Mutating a nanobody against ribosomal protein uS19

The target is small ribosomal subunit protein uS19: MARSLKKGPFVDGHLMTKIEKLNETDKKQVVKTWSRRSTIFPQFIGHTIAVYDGRKHVPVFISEDMVGHKLGEFAPTRTYKGHASDDKKTRR

The starting nanobody, numbered sequentially rather than by an antibody scheme, is: QLQLVETGGGLVKPGGSLRLSCVVSGFNFSKSIMAWVRQAPGKELEWVSTIFVSVGVTYYEDSVRGRFTISTDNAKNTLYLQMSSLKPEDTAVYYCARYGFSREREEFVYDPWGQGTQVTVSS

Predicted structure:
Amino acid sequence: MARSLKKGPFVDGHLMTKIEKLNETDKKQVVKTWSRRSTIFPQFIGHTIAVYDGRKHVPVFISEDMVGHKLGEFAPTRTYKGHASDDKKTRR
Amino acid sequence: QLQLVETGGGLVKPGGSLRLSCVVSGFNFSKSIMAWVRQAPGKELEWVSTIFVSVGVTYYEDSVRGRFTISTDNAKNTLYLQMSSLKPEDTAVYYCARYGFSREREEFVYDPWGQGTQVTVSS
């Protein structure tokens, strides 16, 4: 059942907790996340968040103009098992 | 001494317009995330719109998109909801709320809330 009270833009709670703790202590640490669906909140500005792209965590530096976008927009997924160019087979 | 005070509600005919206001004090409005939430008679609370005040990014529930506009006047610590093309199903008490992160719950919650302002859309 969809609830009548949606909370607005989504963010993973564990990610936000980590970010807020870092803001309190003025520490610089890269924060890993699998939450590609998370919205970039103003609290994220100035942090580097390593976002999972399906294979590895890609570091993404957060600037003000990124607020409101999803983290996954800055760590695009790639289909590595797609059809590769045959040119790559001849270039060894 | 956190305060959110909504005004601007009233009775309006279908197709009409209203502007709701919410005056905020007791926290840093320009850095906040603010929302409008409504409750129709006999229904659960329903999210209407959110604004990231610091950057002006806005979000809307699908049924109000294109009809409602959330905005702010940061100099006056005031949140607005401009409602147009009003329908009977928009009849509700409208609340202004801060959308804030609860470290204990590890989630965003609406806290604090205003007292609400009644909007009635009826012919």

Every structure and binding effect described here is a computed prediction, not a measurement.

The first variant makes S54D/E107D in the starting nanobody, our initial template. S54 in CDR2 only grazes target P42, and E107 in CDR3 has no lasting contact. The pair scores below the template. D54 has no steady partner, while D107 forms a salt bridge with target K7. Exposed charge pairs often gain little over their interactions with water, though the contacts do not explain the drop.

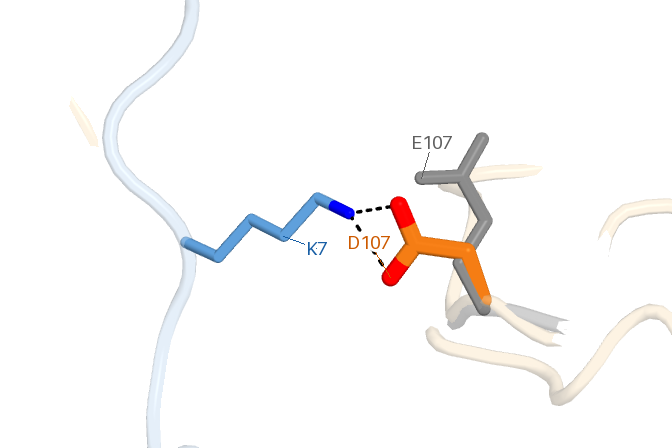
E107D beside target K7, with the old side chain in gray, the new one in orange and the target in blue. These views use one predicted model apiece and draw its polar contacts as dashes; the text goes by what most predictions agree on, which may be fewer bonds.

Next comes Y59N/F108I. Y59 in CDR2 rests on target P9 and hydrogen-bonds to the backbone of target G68, while F108 in CDR3 lies against target V11, M16 and F41. Predicted binding is essentially unchanged. N59 loses the hydrogen bond, and I108 keeps target V11 and F41. Some neighboring contacts disappear, but binder F52 and V57 now reach target G68, which may offset the losses. The template stays.

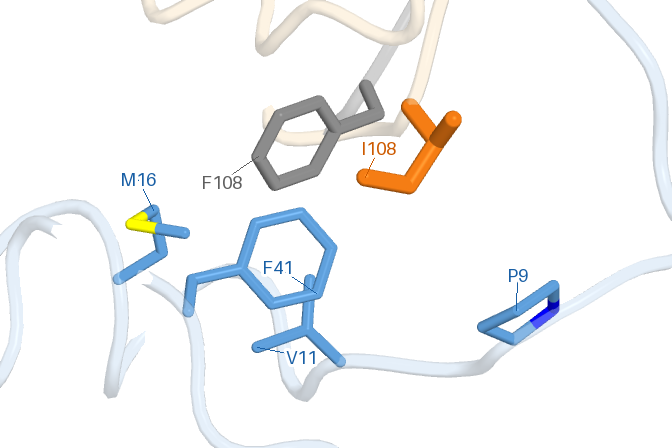
F108I with target P9, V11, M16 and F41.

F101T/Y110I replaces two CDR3 aromatics. F101 covers G13, M16, T17 and E20 on a target helix, and Y110 touches target L5 and hydrogen-bonds to the backbone of target K7. This variant ranks worse. I110 still meets L5 and makes a backbone hydrogen bond with target R3, but T101 retains only M16. Lost coverage of the helix is a plausible cause, although neither mutation is tested alone.

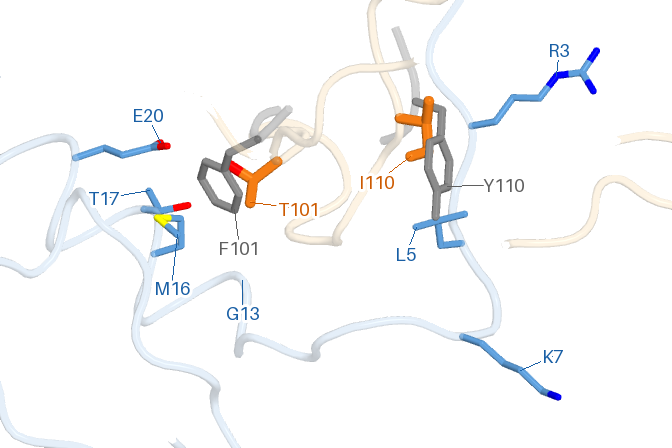
Y110I and F101T with target R3, L5, K7, G13, M16, T17 and E20.

E106G removes a CDR3 side chain that sits against target G13 and hydrogen-bonds to target H14 and T17. Predicted binding is weaker. Glycine makes no lasting contact, and binder F101 also loses T17. The glutamate probably helps hold the loop against the helix.

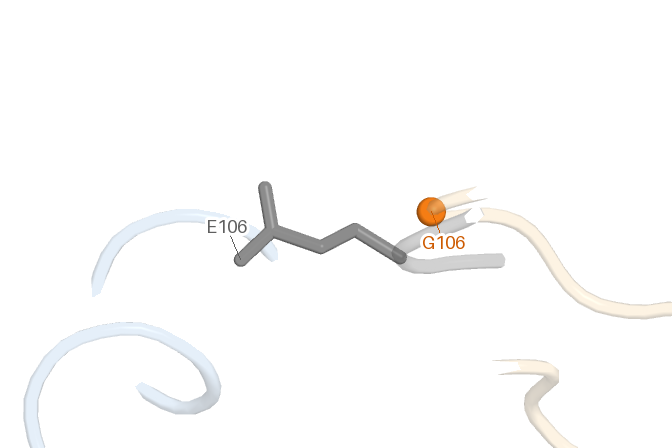
E106G, with the old binder laid onto the new pose.

E106P swaps the same hydrogen-bonding glutamate for proline. It too scores below the template, with proline just brushing target G13. Since a flexible residue and a rigid one both fall short, the missing polar side chain is the likelier explanation.

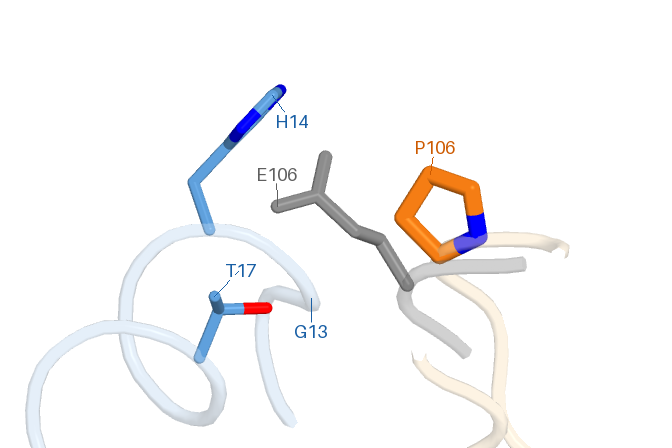
E106P with target G13, H14 and T17.

V53I enlarges a CDR2 residue that has no steady contact with the target. The variant ranks about level with the template and is not kept. Isoleucine finds no partner either, so its extra carbon presumably has little to act on.

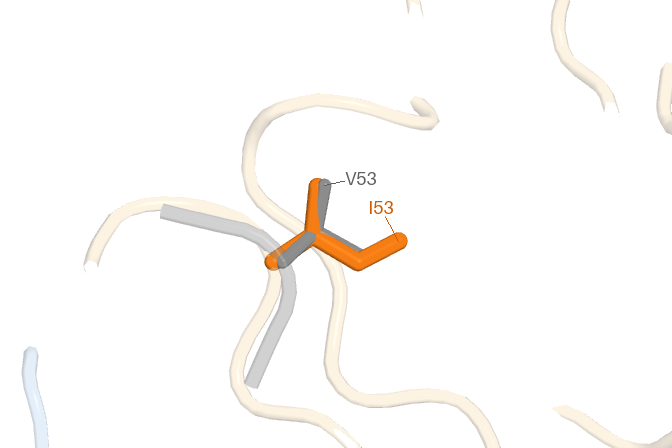
V53I in close-up.

F101I puts a branched aliphatic side chain in place of the ring lying across target G13, M16, T17 and E20. Predicted binding is reduced. The modelled complex is too uncertain to read new contacts from. Together with the threonine variant, this suggests that the helix favors a broad ring, and that hydrophobicity alone is not enough.

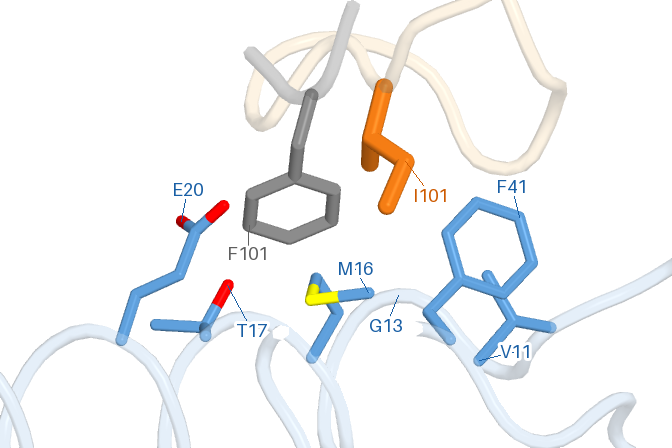
F101I with target V11, G13, M16, T17, E20 and F41.

F52W/Y99T changes two loops. F52 in CDR2 nestles among target P9, T39, F41, P42 and V67, while Y99 in CDR3 skims target K7, G8 and P9. The combination ranks worse. W52 keeps only F41 and P42, and T99 has no steady contact. Tryptophan may fit this site poorly, but the loss of Y99 could also contribute.

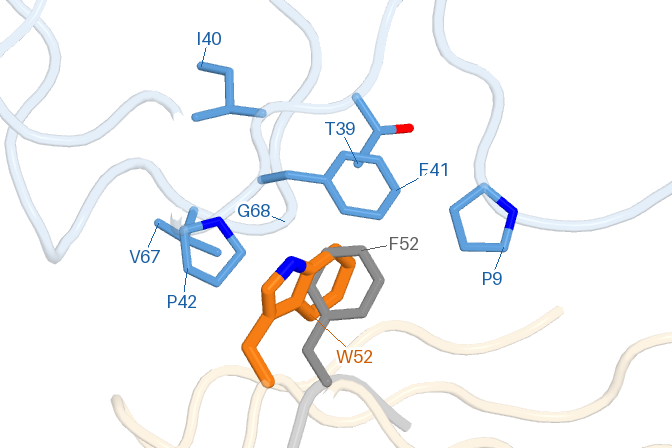
F52W among target residues including P9, T39, F41, P42 and V67.

Y99W/E106G enlarges that lightly touching tyrosine and again removes the glutamate bonded to target H14 and T17. It scores far below the template, and the binder cannot be placed reliably. E106G alone costs less, so tryptophan probably adds a penalty, perhaps through crowding.

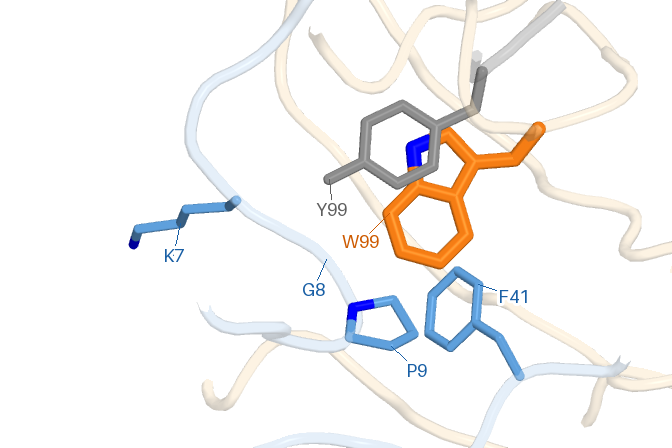
Y99W with target K7, G8, P9 and F41.

I33F introduces a ring in CDR1, where isoleucine leans on target F41. Predicted binding is much weaker. There is no dependable structure to explain why, but the space beside F41 may be too tight for phenylalanine.

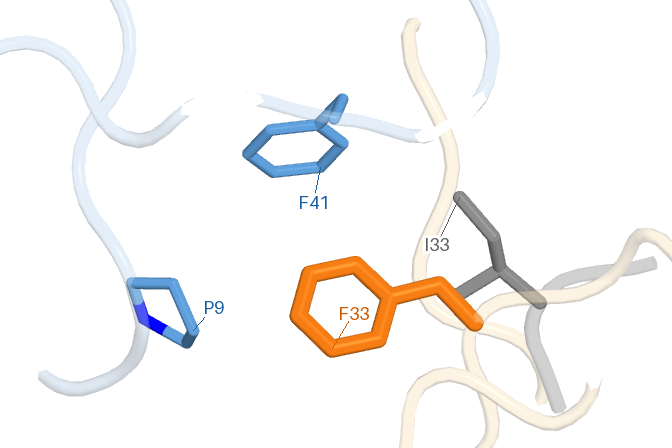
I33F with target P9 and F41.

V53I/V55T pairs the mutation at noncontacting position 53 with one at V55, a CDR2 residue touching target E64 and V67. The variant ranks better and becomes the template. I53 still has no partner, while T55 meets target D65 and V67 and hydrogen-bonds to the V67 backbone. Other contacts shift, with binder I33 gaining target P42 and binder E106 losing target G13 and H14. Because V53I alone is neutral, the likely contributor is threonine, which offers a hydroxyl in nearly the shape of valine.

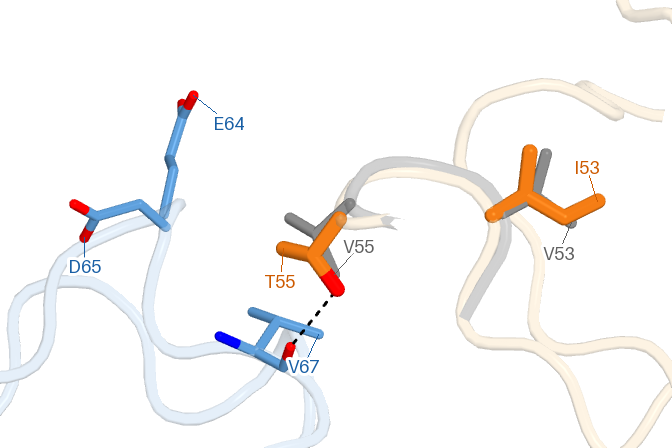
V55T and V53I with target E64, D65 and V67, the old binder laid onto the new pose.

On this template, Y59T shortens the tyrosine that hydrogen-bonds to the backbone of target G68. Predicted binding is reduced. Threonine only grazes target P9, and its hydroxyl is presumably too far away to replace the bond. The earlier Y59N loses that bond with no net cost, but its companion F108I may mask a penalty.

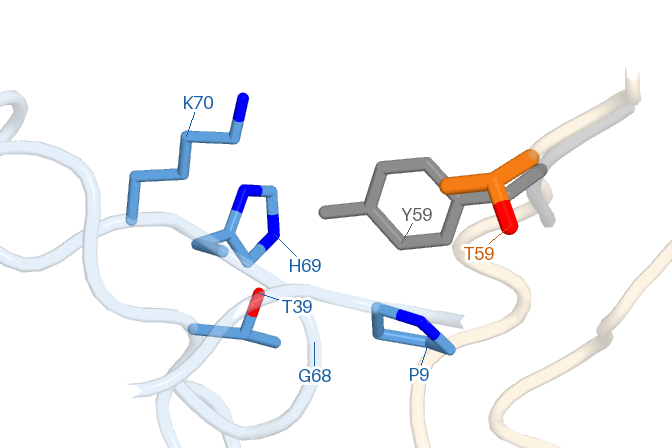
Y59T with target P9, T39, G68, H69 and K70.

F108S trades the ring lying against target V11, M16 and F41 for a small polar side chain. It scores above the template and is carried forward. Serine makes just a glancing contact with V11, while binder E106 gains a hydrogen bond to target T17. Giving up hydrophobic contact usually costs something, so one possibility is that the ring keeps CDR3 from settling comfortably against the helix.

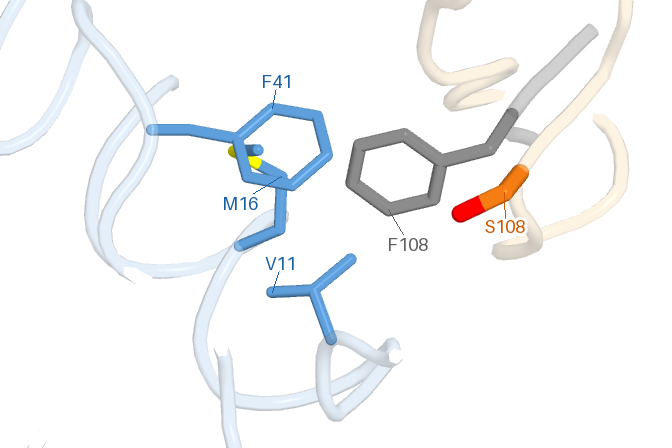
F108S with target V11, M16 and F41.

I33V trims one carbon from the CDR1 residue now touching target F41 and P42. Predicted binding is stronger, making this the new template. Valine keeps both contacts. Elsewhere, binder Y59 reaches target K70, binder F101 meets target T17, and binder E106 regains its bond to target H14. The smaller side chain may let the surrounding loops sit closer, which fits the result with phenylalanine.

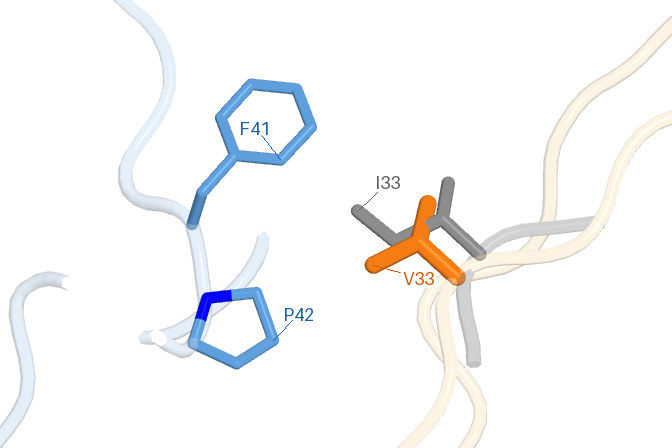
I33V with target F41 and P42.

V33D places a charge at the same position, against target F41 and P42. The variant ranks far worse. Aspartate loses F41 and scarcely reaches P42, and binder F52 also loses F41 as contacts rearrange. A carboxylate is costly to strip of water, and this nonpolar patch probably offers nothing in return.

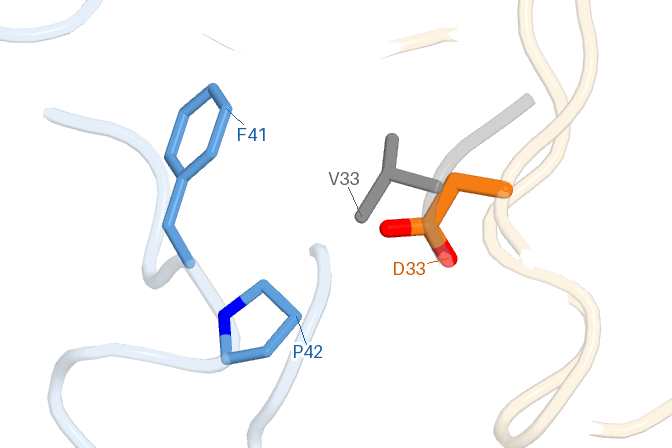
V33D with target F41 and P42.

R105G removes a CDR3 arginine that has only a faint contact with target S4. Predicted binding is greatly reduced. Glycine brushes target G13, binder F101 loses target T17 and E20, and binder E106 loses its bond to target H14. These indirect losses suggest that arginine supports the shape of the loop, or that glycine makes it too flexible.

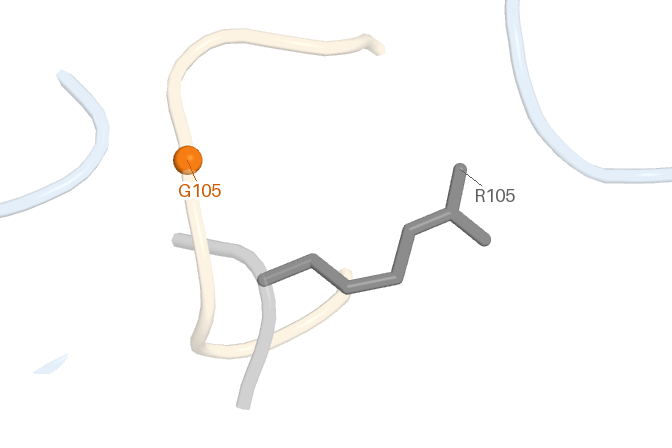
R105G, with the old binder laid onto the new pose.

F52V/R103Q alters both CDR2 and CDR3. F52 contacts target P9, T39, F41, V67 and G68, while R103 lies along target E20 and K21 and forms a salt bridge with target E24. The pair scores far below the template, with no trustworthy placement of the binder. Valine probably underfills the ring's site and glutamine lacks the charge for a salt bridge, but their shares of the loss cannot be separated.

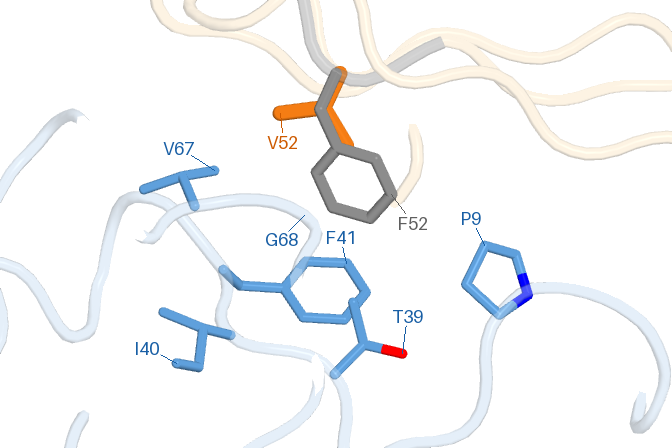
F52V with target P9, T39, I40, F41, V67 and G68.

V109Q changes a CDR3 residue lying along A2, R3 and S4 in the target's N-terminal tail. Predicted binding is about the same, and the template keeps valine. Glutamine holds A2 and S4 but loses R3, and binder E107 no longer rests against S4. The position may be exposed enough to accept either chemistry.

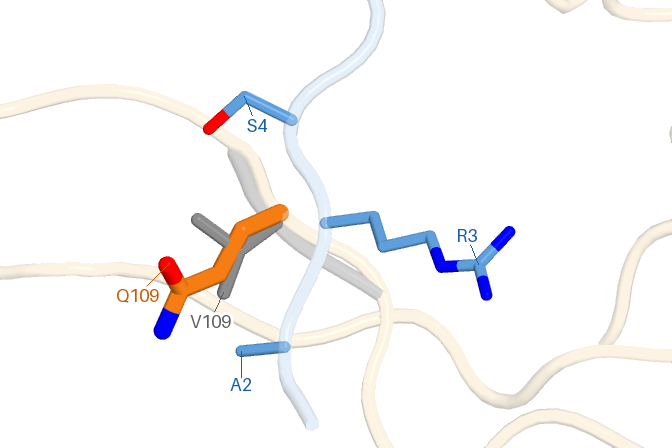
V109Q with target A2, R3 and S4.

T55V/S108Y removes the hydroxyl bonded to the target V67 backbone and puts a ring where serine lightly touches target S4, L5 and V11. It ranks far worse. V55 contacts target E64 and V67 without the hydrogen bond, while Y108 meets target V11 and M16 and bonds to target Q43. Binder V57 and Y59 lose contacts along target G68 to K70. Both mutations run against earlier gains, so both may contribute, despite the new contacts at 108.

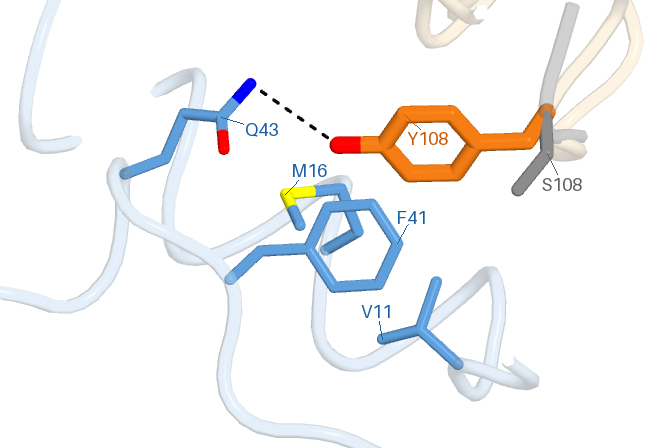
S108Y with target V11, M16, F41 and Q43.

The best design carries I33V/V53I/V55T/F108S. It ranks far better than the starting nanobody, and its interface is predicted with confidence.

Its sequence is: QLQLVETGGGLVKPGGSLRLSCVVSGFNFSKSVMAWVRQAPGKELEWVSTIFISTGVTYYEDSVRGRFTISTDNAKNTLYLQMSSLKPEDTAVYYCARYGFSREREESVYDPWGQGTQVTVSS

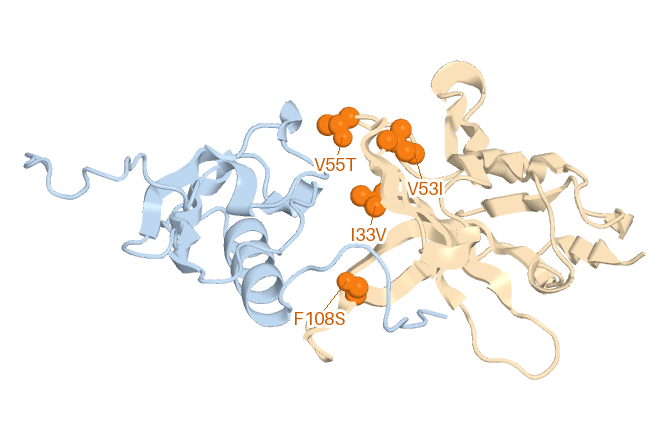
The final complex, with the target in pale blue, the binder in pale orange and the side chains that differ from the start as orange spheres.

Against this target, the predictions favor a small hydrophobic side chain at binder position 33, beside target F41 and P42. Valine ranks best of those tried, and a ring or a negative charge is best avoided. In CDR2 they favor phenylalanine at 52, though its replacements appear only in double mutants, along with threonine at 55 and tyrosine at 59, which hydrogen-bond to the backbone of target V67 and G68.

Along the target helix from G13 to E24, the predictions favor an aromatic ring at binder 101, a hydrogen-bonding glutamate at 106 and, less certainly, a salt-bridging arginine at 103. The target's tail is covered by binder framework residues V37, L45 and W47 together with Y110, and neighboring position 109 tolerates valine or glutamine. Finally, the predictions favor arginine over glycine at 105 and a small serine over an aromatic ring at 108. Neither preferred residue has much contact with the target, so their value probably lies in how they let the rest of CDR3 sit.